Fitting a nanobody to a sorbitol-specific IIA protein

A binder that covers exposed hydrophobic side chains must also accommodate the charged and polar groups beside them, which are costly to strip of water. This site posed that problem, with methionines, leucines and phenylalanines lying among glutamates, lysines and an asparagine. The target was the glucitol/sorbitol-specific IIA component of a phosphotransferase system from Clostridia. All structures and binding outcomes described here were predicted by computation, and none was measured.

Target sequence: MMKYEVTVVDIGELAKKFFNEGTVVLFSKKEMPLEMKEISVMHNGGKLYEDIKAGDKLYIGEKVYTVTAVGEKANSNLRLMGHVCLKFDNEKSAKMPGYIHLERDSEPFCIEIGQKIRVES

Starting nanobody sequence: DVQLVESGGGLVQPGGSLRLSCAASGFTDPKFMMGWFRQAPGKEREFIGAIIVDAGLTFYAVSVKGRFTISRDNSKNTLYLQMNSLRPEDTAVYYCAAETPDYSRGRLTRYWGQGTLVTVSS

Folding the sequences together gives this model.
């Protein structure tokens, strides 16, 4: 059931600008190249127990989003580095190998330190 | 063997433009990120910008945003840095870097070029 769970431990200053575009650059703080700090939502690390697929549910705190498409490198990047680019854009086909696409609602998008990011089937 | 070879450095007047190239060869694994750094005399090496290869995402240091642009050619073997509105403060040795996954070690490995000198002076 649960596929992935991490806790946000830091957020770069430029990452908030990407929130307005519906983009989250997720990265394990331990594995992240230092230069990506300013654009990243950094987390404490976690295991990906099962590949993420379209139809899965992604949670940011209490908000939930349906996964709509998964790029062919997204799951391997998550396993290696805790990294993926989340795109809240409703796209039904992957636009880049490193993307996970999700549905987007009309509400302002926000992530805060201490929130959990989880994926469940 | 992995090589990154920068070219295109030289002397340019303030306000001018220059395009740097970084030719990559010898990589057996896909590159995750490619980027540019610079080091001015007496200063620490400074990140300029990079592209995340499998996301097509470029990002830049505040000091160069709006003036410098990173691109790659279709073969994905050459990284470019277009530098516009150059200032004396941009004088530095410019380095190309690339990171690749090392799946056996579970981490990224970074490779560096030897650098190309850019001098901005009247």
């Amino acid at each position: 059931m649960m596929k992935y769970e991490v806790t946000v431990v830091d957020i770069g200053e430029l990452a908030k600008k990407f929130f307005n575009e519906g983009t989250v650059v997720l990265f394990s703080k331990k594995e992240m190249p230092l230069e990506m700090k300013e654009i990243s939502v950094m987390h404490n690390g976690g295991k990906l127990y099962e590949d993420i697929k379209a139809g899965d549910k992604l949670y940011i705190g209490e908000k939930v989003y349906t996964v709509t498409a998964v790029g062919e490198k997204a799951n391997s990047n998550l396993r290696l580095m805790g990294h993926v680019c989340l795109k809240f854009d409703n796209e039904k086909s992957a636009k880049m190998p490193g993307y996970i696409h999700l549905e987007r609602d009309s509400e302002p998008f926000c992530i805060e330190i201490g929130q959990k990011i989880r994926v469940e089937s | 063997d992995v090589q990154l070879v920068e070219s295109g450095g030289g002397l340019v007047q303030p306000g001018g433009s220059l395009r740097l190239s970084c030719a990559a060869s010898g990589f057996t694994d896909p590159k995750f990120m490619m980027g540019w750094f610079r080091q001015a005399p007496g200063k620490e090496r400074e990140f300029i910008g990079a592209i995340i290869v499998d996301a097509g995402l470029t990002f830049y240091a505040v000091s160069v945003k709006g003036r410098f642009t990173i691109s790659r050619d279709n073969s994905k073997n050459t990284l470019y840095l277009q530098m516009n509105s150059l200032r004396p403060e941009d004088t530095a040795v410019y380095y190309c870097a690339a990171e690749t996954p090392d799946y056996s070690r579970g981490r990224l490995t970074r490779y560096w070029g030897q650098g190309t000198l850019v001098t901005v002076s009247s």

Residues are numbered sequentially along each chain, without an antibody numbering scheme. Every swap was made in the binder, and each design was built on and compared with the best design so far.

The CDR2 swap F59→E was expected to hurt binding greatly. The phenylalanine had rested against target E35, M36 and I39, whereas the glutamate reached only target E38. Binder D54 also traded its hydrogen bonds with target N77 and G98 for others. The likely cost lay in uncovering two hydrophobic side chains while bringing a negative charge near acidic ones.

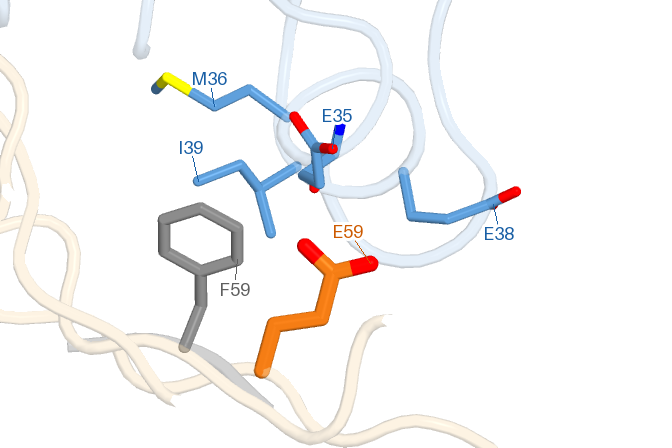
F59→E near target E35, M36, E38 and I39, with the old side chain gray, the new one orange and target residues blue. Here and below, any dashes link polar atoms that lie close in one sampled model; the text follows the consensus of the predictions, so the two can differ.

F32→S + F59→L was also expected to hurt badly. In CDR1, F32 had nestled among target F27, M36, M81 and H83, but the small, polar serine found no lasting partner. Leucine at binder position 59 kept only target I39, and the nanobody shifted on the site. Both swaps removed aromatic surface, so the loss could not be assigned to either alone.

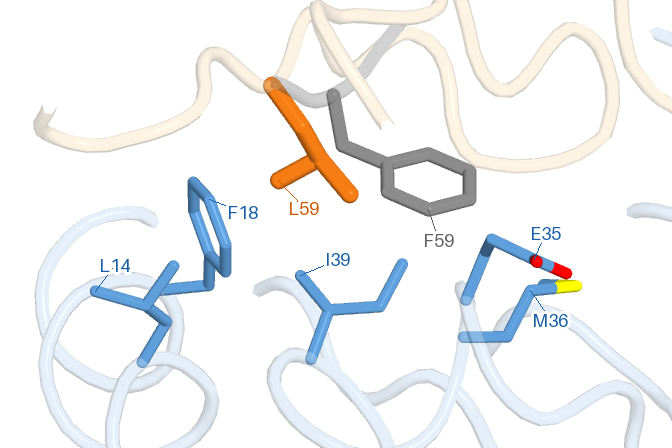
F59→L beside target L14, F18, E35, M36 and I39.

With D54→G + R110→Y, the change was expected to hurt severely. D54 in CDR2 had hydrogen-bonded to target N77, touched target P97 and paired its backbone with that of target G98. R110 in CDR3 had formed a salt bridge with target E35. Glycine lacks a side chain and tyrosine lacks a positive charge, so two polar anchors may have gone at once. The variant could not be placed reliably, leaving its contacts unknown.

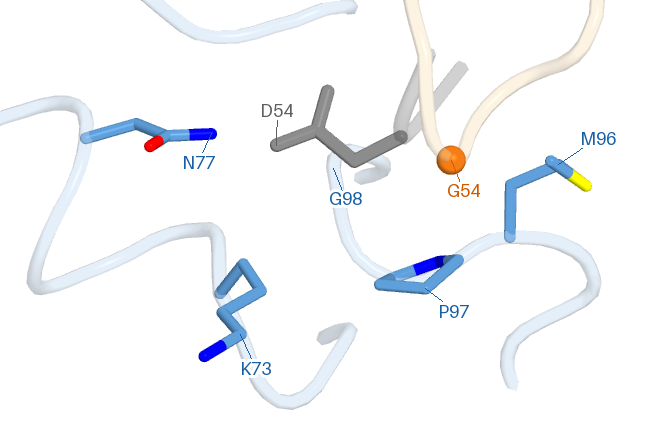
D54→G, with the variant laid onto the earlier design's pose, near target N77, P97 and G98.

The CDR3 pair E99→R + L108→Q was expected to help, and it replaced the start as the best design so far. Binder E99 had lain against target P33, close to the like charge of target E35. Arginine kept the proline contact without that repulsion. At binder position 108, glutamine retained leucine's contact with target M81 but lost the one with target P33. Binder Y103 also gained contact with target S76 and a hydrogen bond to target N77. Relief of repulsion was a plausible cause, although neither swap was made alone.

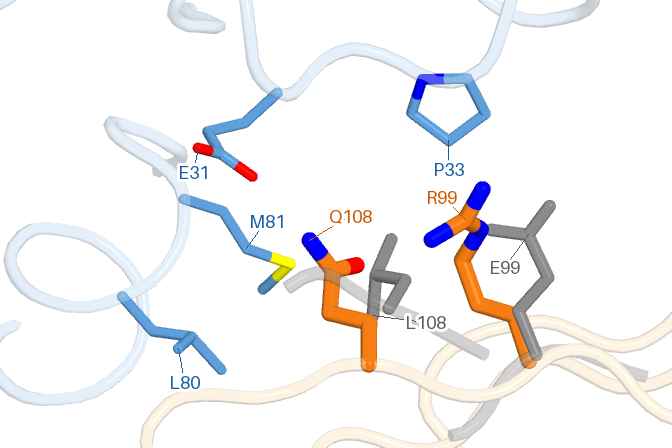
E99→R + L108→Q among target E31, P33, L80 and M81.

Y103→R + G106→L, also in CDR3, was expected to make little difference and was not kept. The new arginine stayed against target L80 but lacked the tyrosine's contacts with target S76 and N77. Binder position 106 went from grazing target L80 to grazing target E31. A salt bridge appeared between binder R99 and target E35, so gains may have offset losses, or the lost contacts may have mattered little.

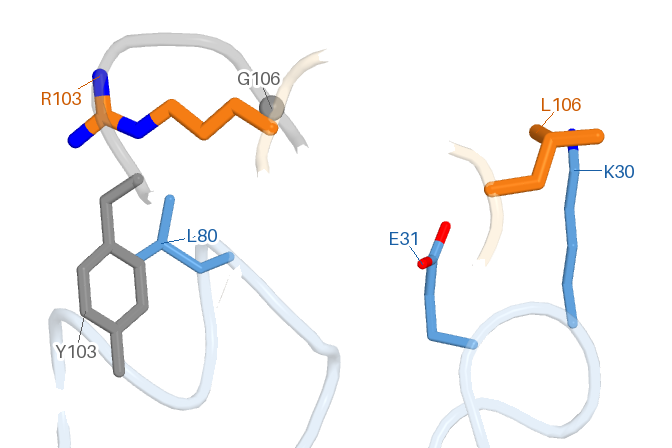
Y103→R + G106→L, with the old binder laid onto the new pose, near target K30, E31 and L80.

The single swap R99→A was expected to hurt. Arginine had reached target P33, while alanine made no persistent contact, and binder Y103 lost its hold on target S76 and N77. Merely avoiding a negative charge at binder position 99 therefore seemed insufficient. The side chain probably also needed enough length to meet the proline ring.

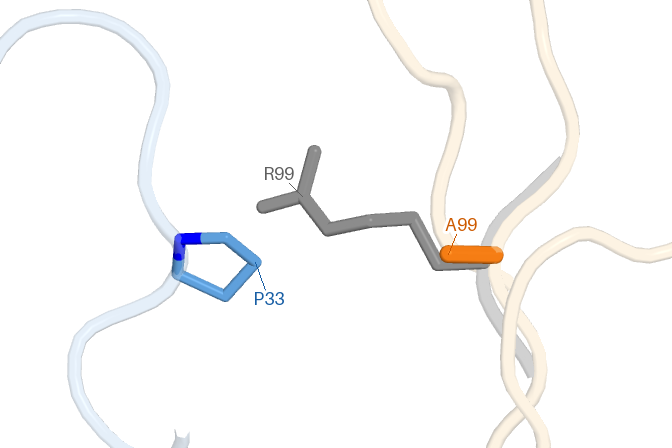
R99→A beside target P33.

In CDR1, M33→L was expected to help, and it was carried forward. Leucine touched the same target residues as methionine had: P33, E35 and M36. Elsewhere, binder I52 gained target V25 and binder R99 formed a salt bridge with target E35, while binder Y103 lost target S76 and N77. These mixed changes did not clearly explain the gain. A branched, less flexible side chain may have filled the same space at a smaller cost in motion.

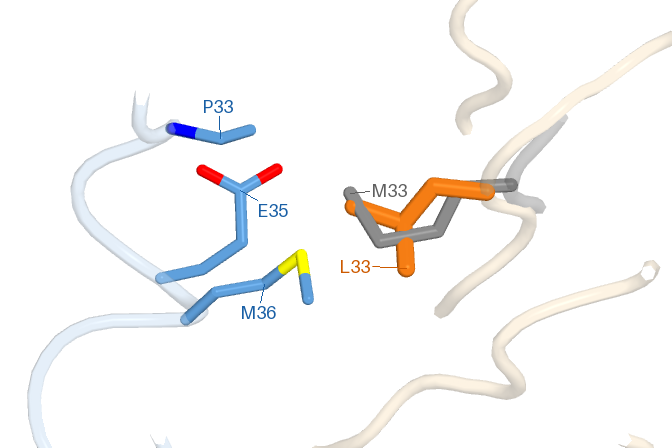
M33→L against target P33, E35 and M36.

The charge reversal D54→K was expected to hurt greatly. In the best design so far, the aspartate lay against target K73 and made its hydrogen bonds to target N77 and G98. No dependable binding arrangement emerged for the lysine variant. A longer, positive side chain would presumably repel target K73, and it could not accept a hydrogen bond as aspartate can.

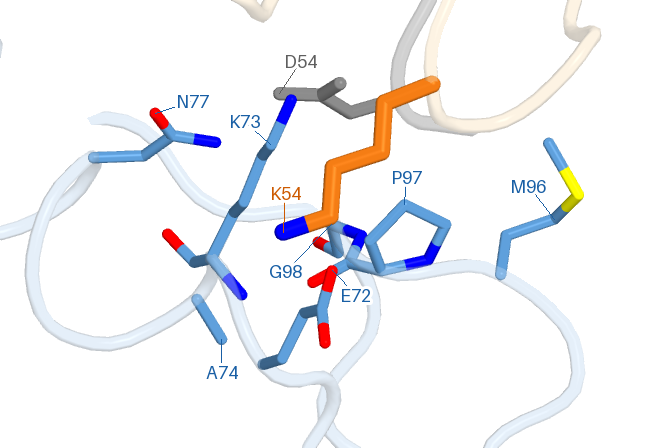
D54→K, with the variant laid onto the earlier design's pose, near target K73, N77 and G98.

F32→V + D54→W was likewise expected to hurt by a wide margin. Binder F32 had spanned target F27, P33, M36, M81 and H83, a patch probably too broad for valine. Tryptophan put a bulky ring where aspartate had met target K73, N77 and G98. The modelled complex was too uncertain to define new contacts, and either swap could have been responsible.

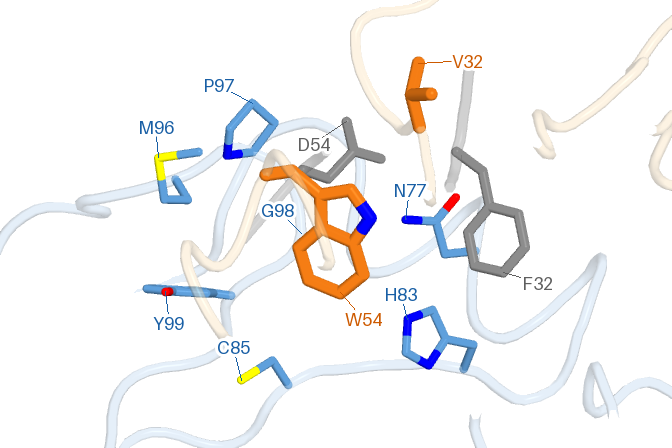
F32→V + D54→W with target N77, H83, C85 and the stretch from M96 to Y99.

The CDR2 swap I52→L was expected neither to help nor to hurt, so isoleucine stayed. Both isomers touched target M36, and leucine exchanged target V25 for target H83. This position appeared to tolerate a change of branching when size and hydrophobic character were preserved.

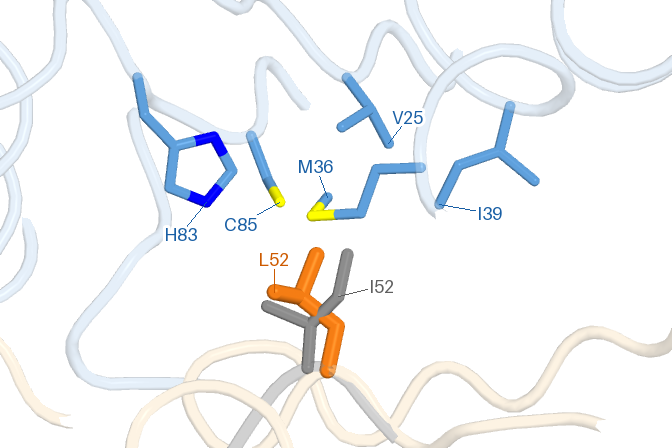
I52→L among target V25, M36, I39, H83 and C85.

Together, F32→I + R105→E were expected to hurt. Of the hydrophobic patch that phenylalanine had covered, isoleucine reached only target M81. Binder position 105 in CDR3 had no stable contact with the target as either arginine or glutamate. Loss of the ring was thus the likelier explanation, though an effect of the reversed charge could not be excluded.

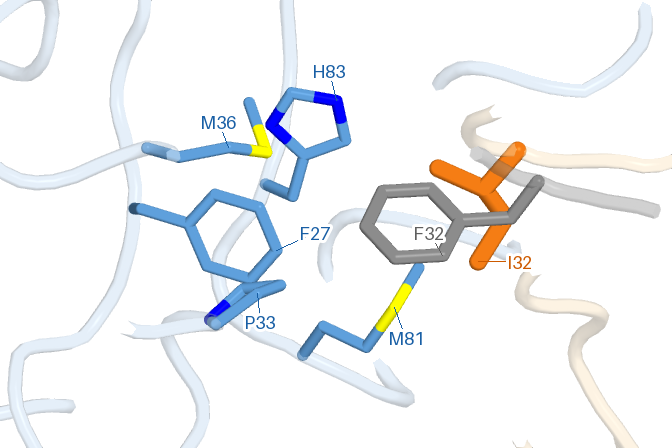
F32→I against target F27, P33, M36, M81 and H83.

Enlarging a CDR1 side chain with L33→W was expected to hurt. Tryptophan kept leucine's contacts with target E35 and M36 but lost target P33. Binder F37 and F59 both gained contact with target E35, yet this did not compensate. The rigid indole probably fitted the space less well than a compact aliphatic group.

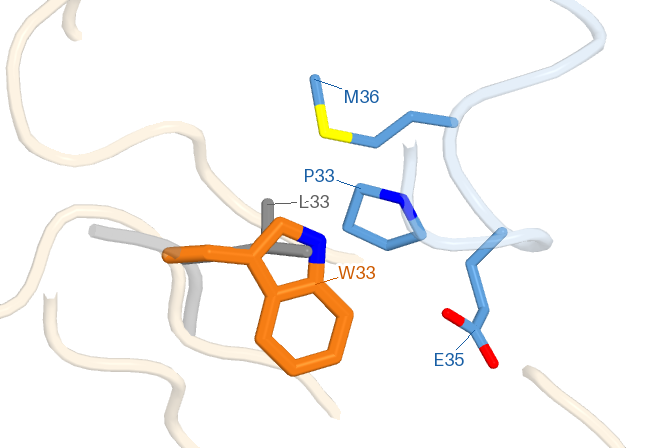
L33→W beside target P33, E35 and M36.

P101→V in CDR3 was expected to help, and it became part of the best design so far. Proline had touched only target M81 in the parent design, whereas valine lay against both target L80 and M81. Nearby, binder Y103 regained target S76 and its hydrogen bond to target N77. The branched side chain seemed to suit these adjacent hydrophobic helix residues, and removing proline's backbone constraint may have let the loop settle closer.

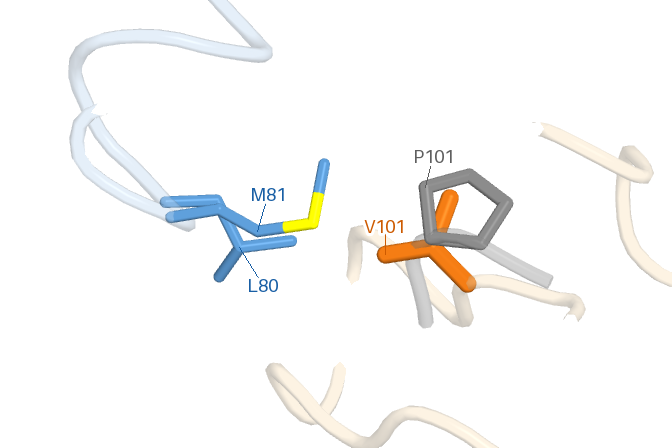
P101→V against target L80 and M81.

F59→Y was expected to leave binding about the same and was not retained. Tyrosine preserved phenylalanine's contacts with target M36 and I39, and it also touched target E35 and hydrogen-bonded to that residue's backbone. The new bond may only have repaid the cost of taking the hydroxyl out of water. Considered alongside the glutamate and leucine designs, this suggested that the ring was the useful feature.

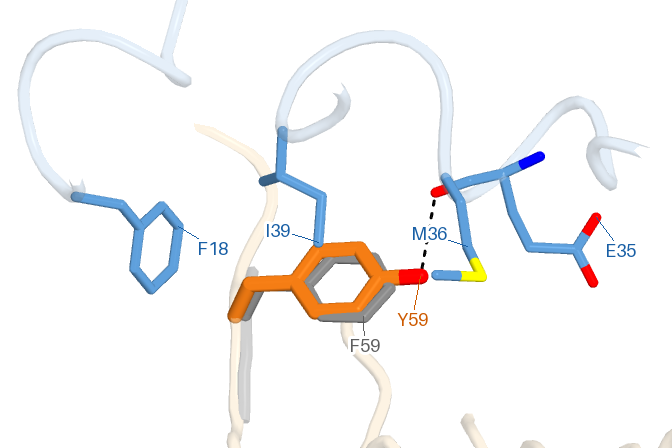
F59→Y near target F18, E35, M36 and I39.

Little change was expected from R99→I, and arginine remained. Isoleucine rested on target P33 just as arginine had. Binder F32 gained target M36 and H83, while binder V101 lost target L80. Since an uncharged side chain served where alanine had fallen short, reaching the proline seemed more important than carrying a positive charge.

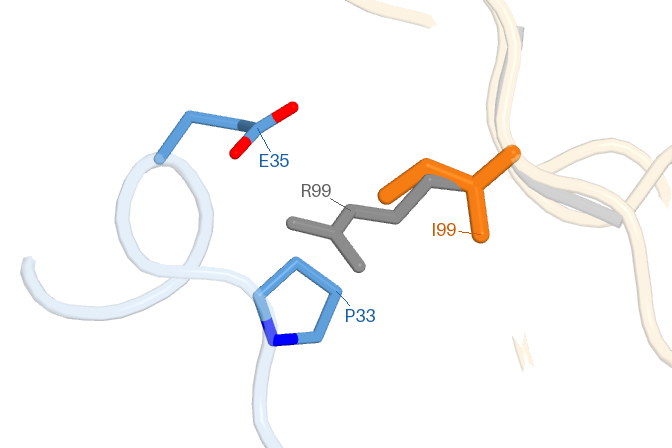
R99→I beside target P33 and E35.

The best design overall carried M33→L + E99→R + P101→V + L108→Q, and it was predicted to bind far better than the starting nanobody.

Final sequence: DVQLVESGGGLVQPGGSLRLSCAASGFTDPKFLMGWFRQAPGKEREFIGAIIVDAGLTFYAVSVKGRFTISRDNSKNTLYLQMNSLRPEDTAVYYCAARTVDYSRGRQTRYWGQGTLVTVSS

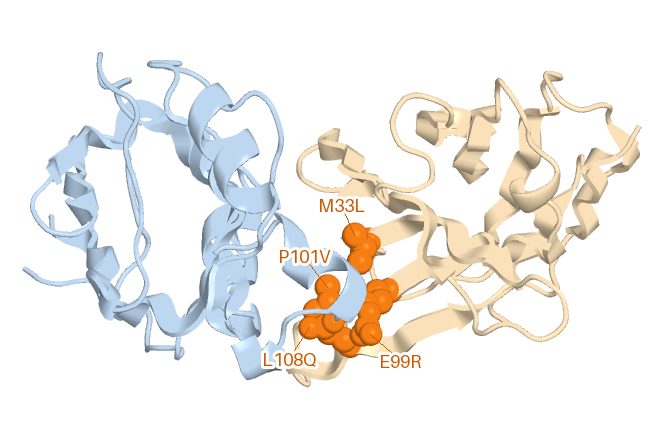
The whole final complex, with the target pale blue, the binder pale orange and the side chains that differ from the start as orange spheres.

The predictions favored a binder that covered the hydrophobic surface around target P33, M36 and M81 with closely fitting side chains. On the binder, this meant phenylalanine at 32, phenylalanine or tyrosine at 59, leucine at 33, isoleucine or leucine at 52, and valine at 101. Binder position 99 did best with arginine or isoleucine, both of which reached target P33 without repelling target E35. Among the binder's polar residues, the predictions favored keeping D54, hydrogen-bonded to target N77 and G98. Binder Q108, which bonded to the backbone of target E31, and binder R110, which paired with target E35, also belonged to the final interface, although their separate contributions were untested.

The predictions argued against acidic side chains near target E35, the loss of either ring at binder positions 32 and 59, and any of the tested replacements for binder D54. They also disfavored a mismatch of size in either direction, whether tryptophan at binder position 33 or alanine at binder position 99.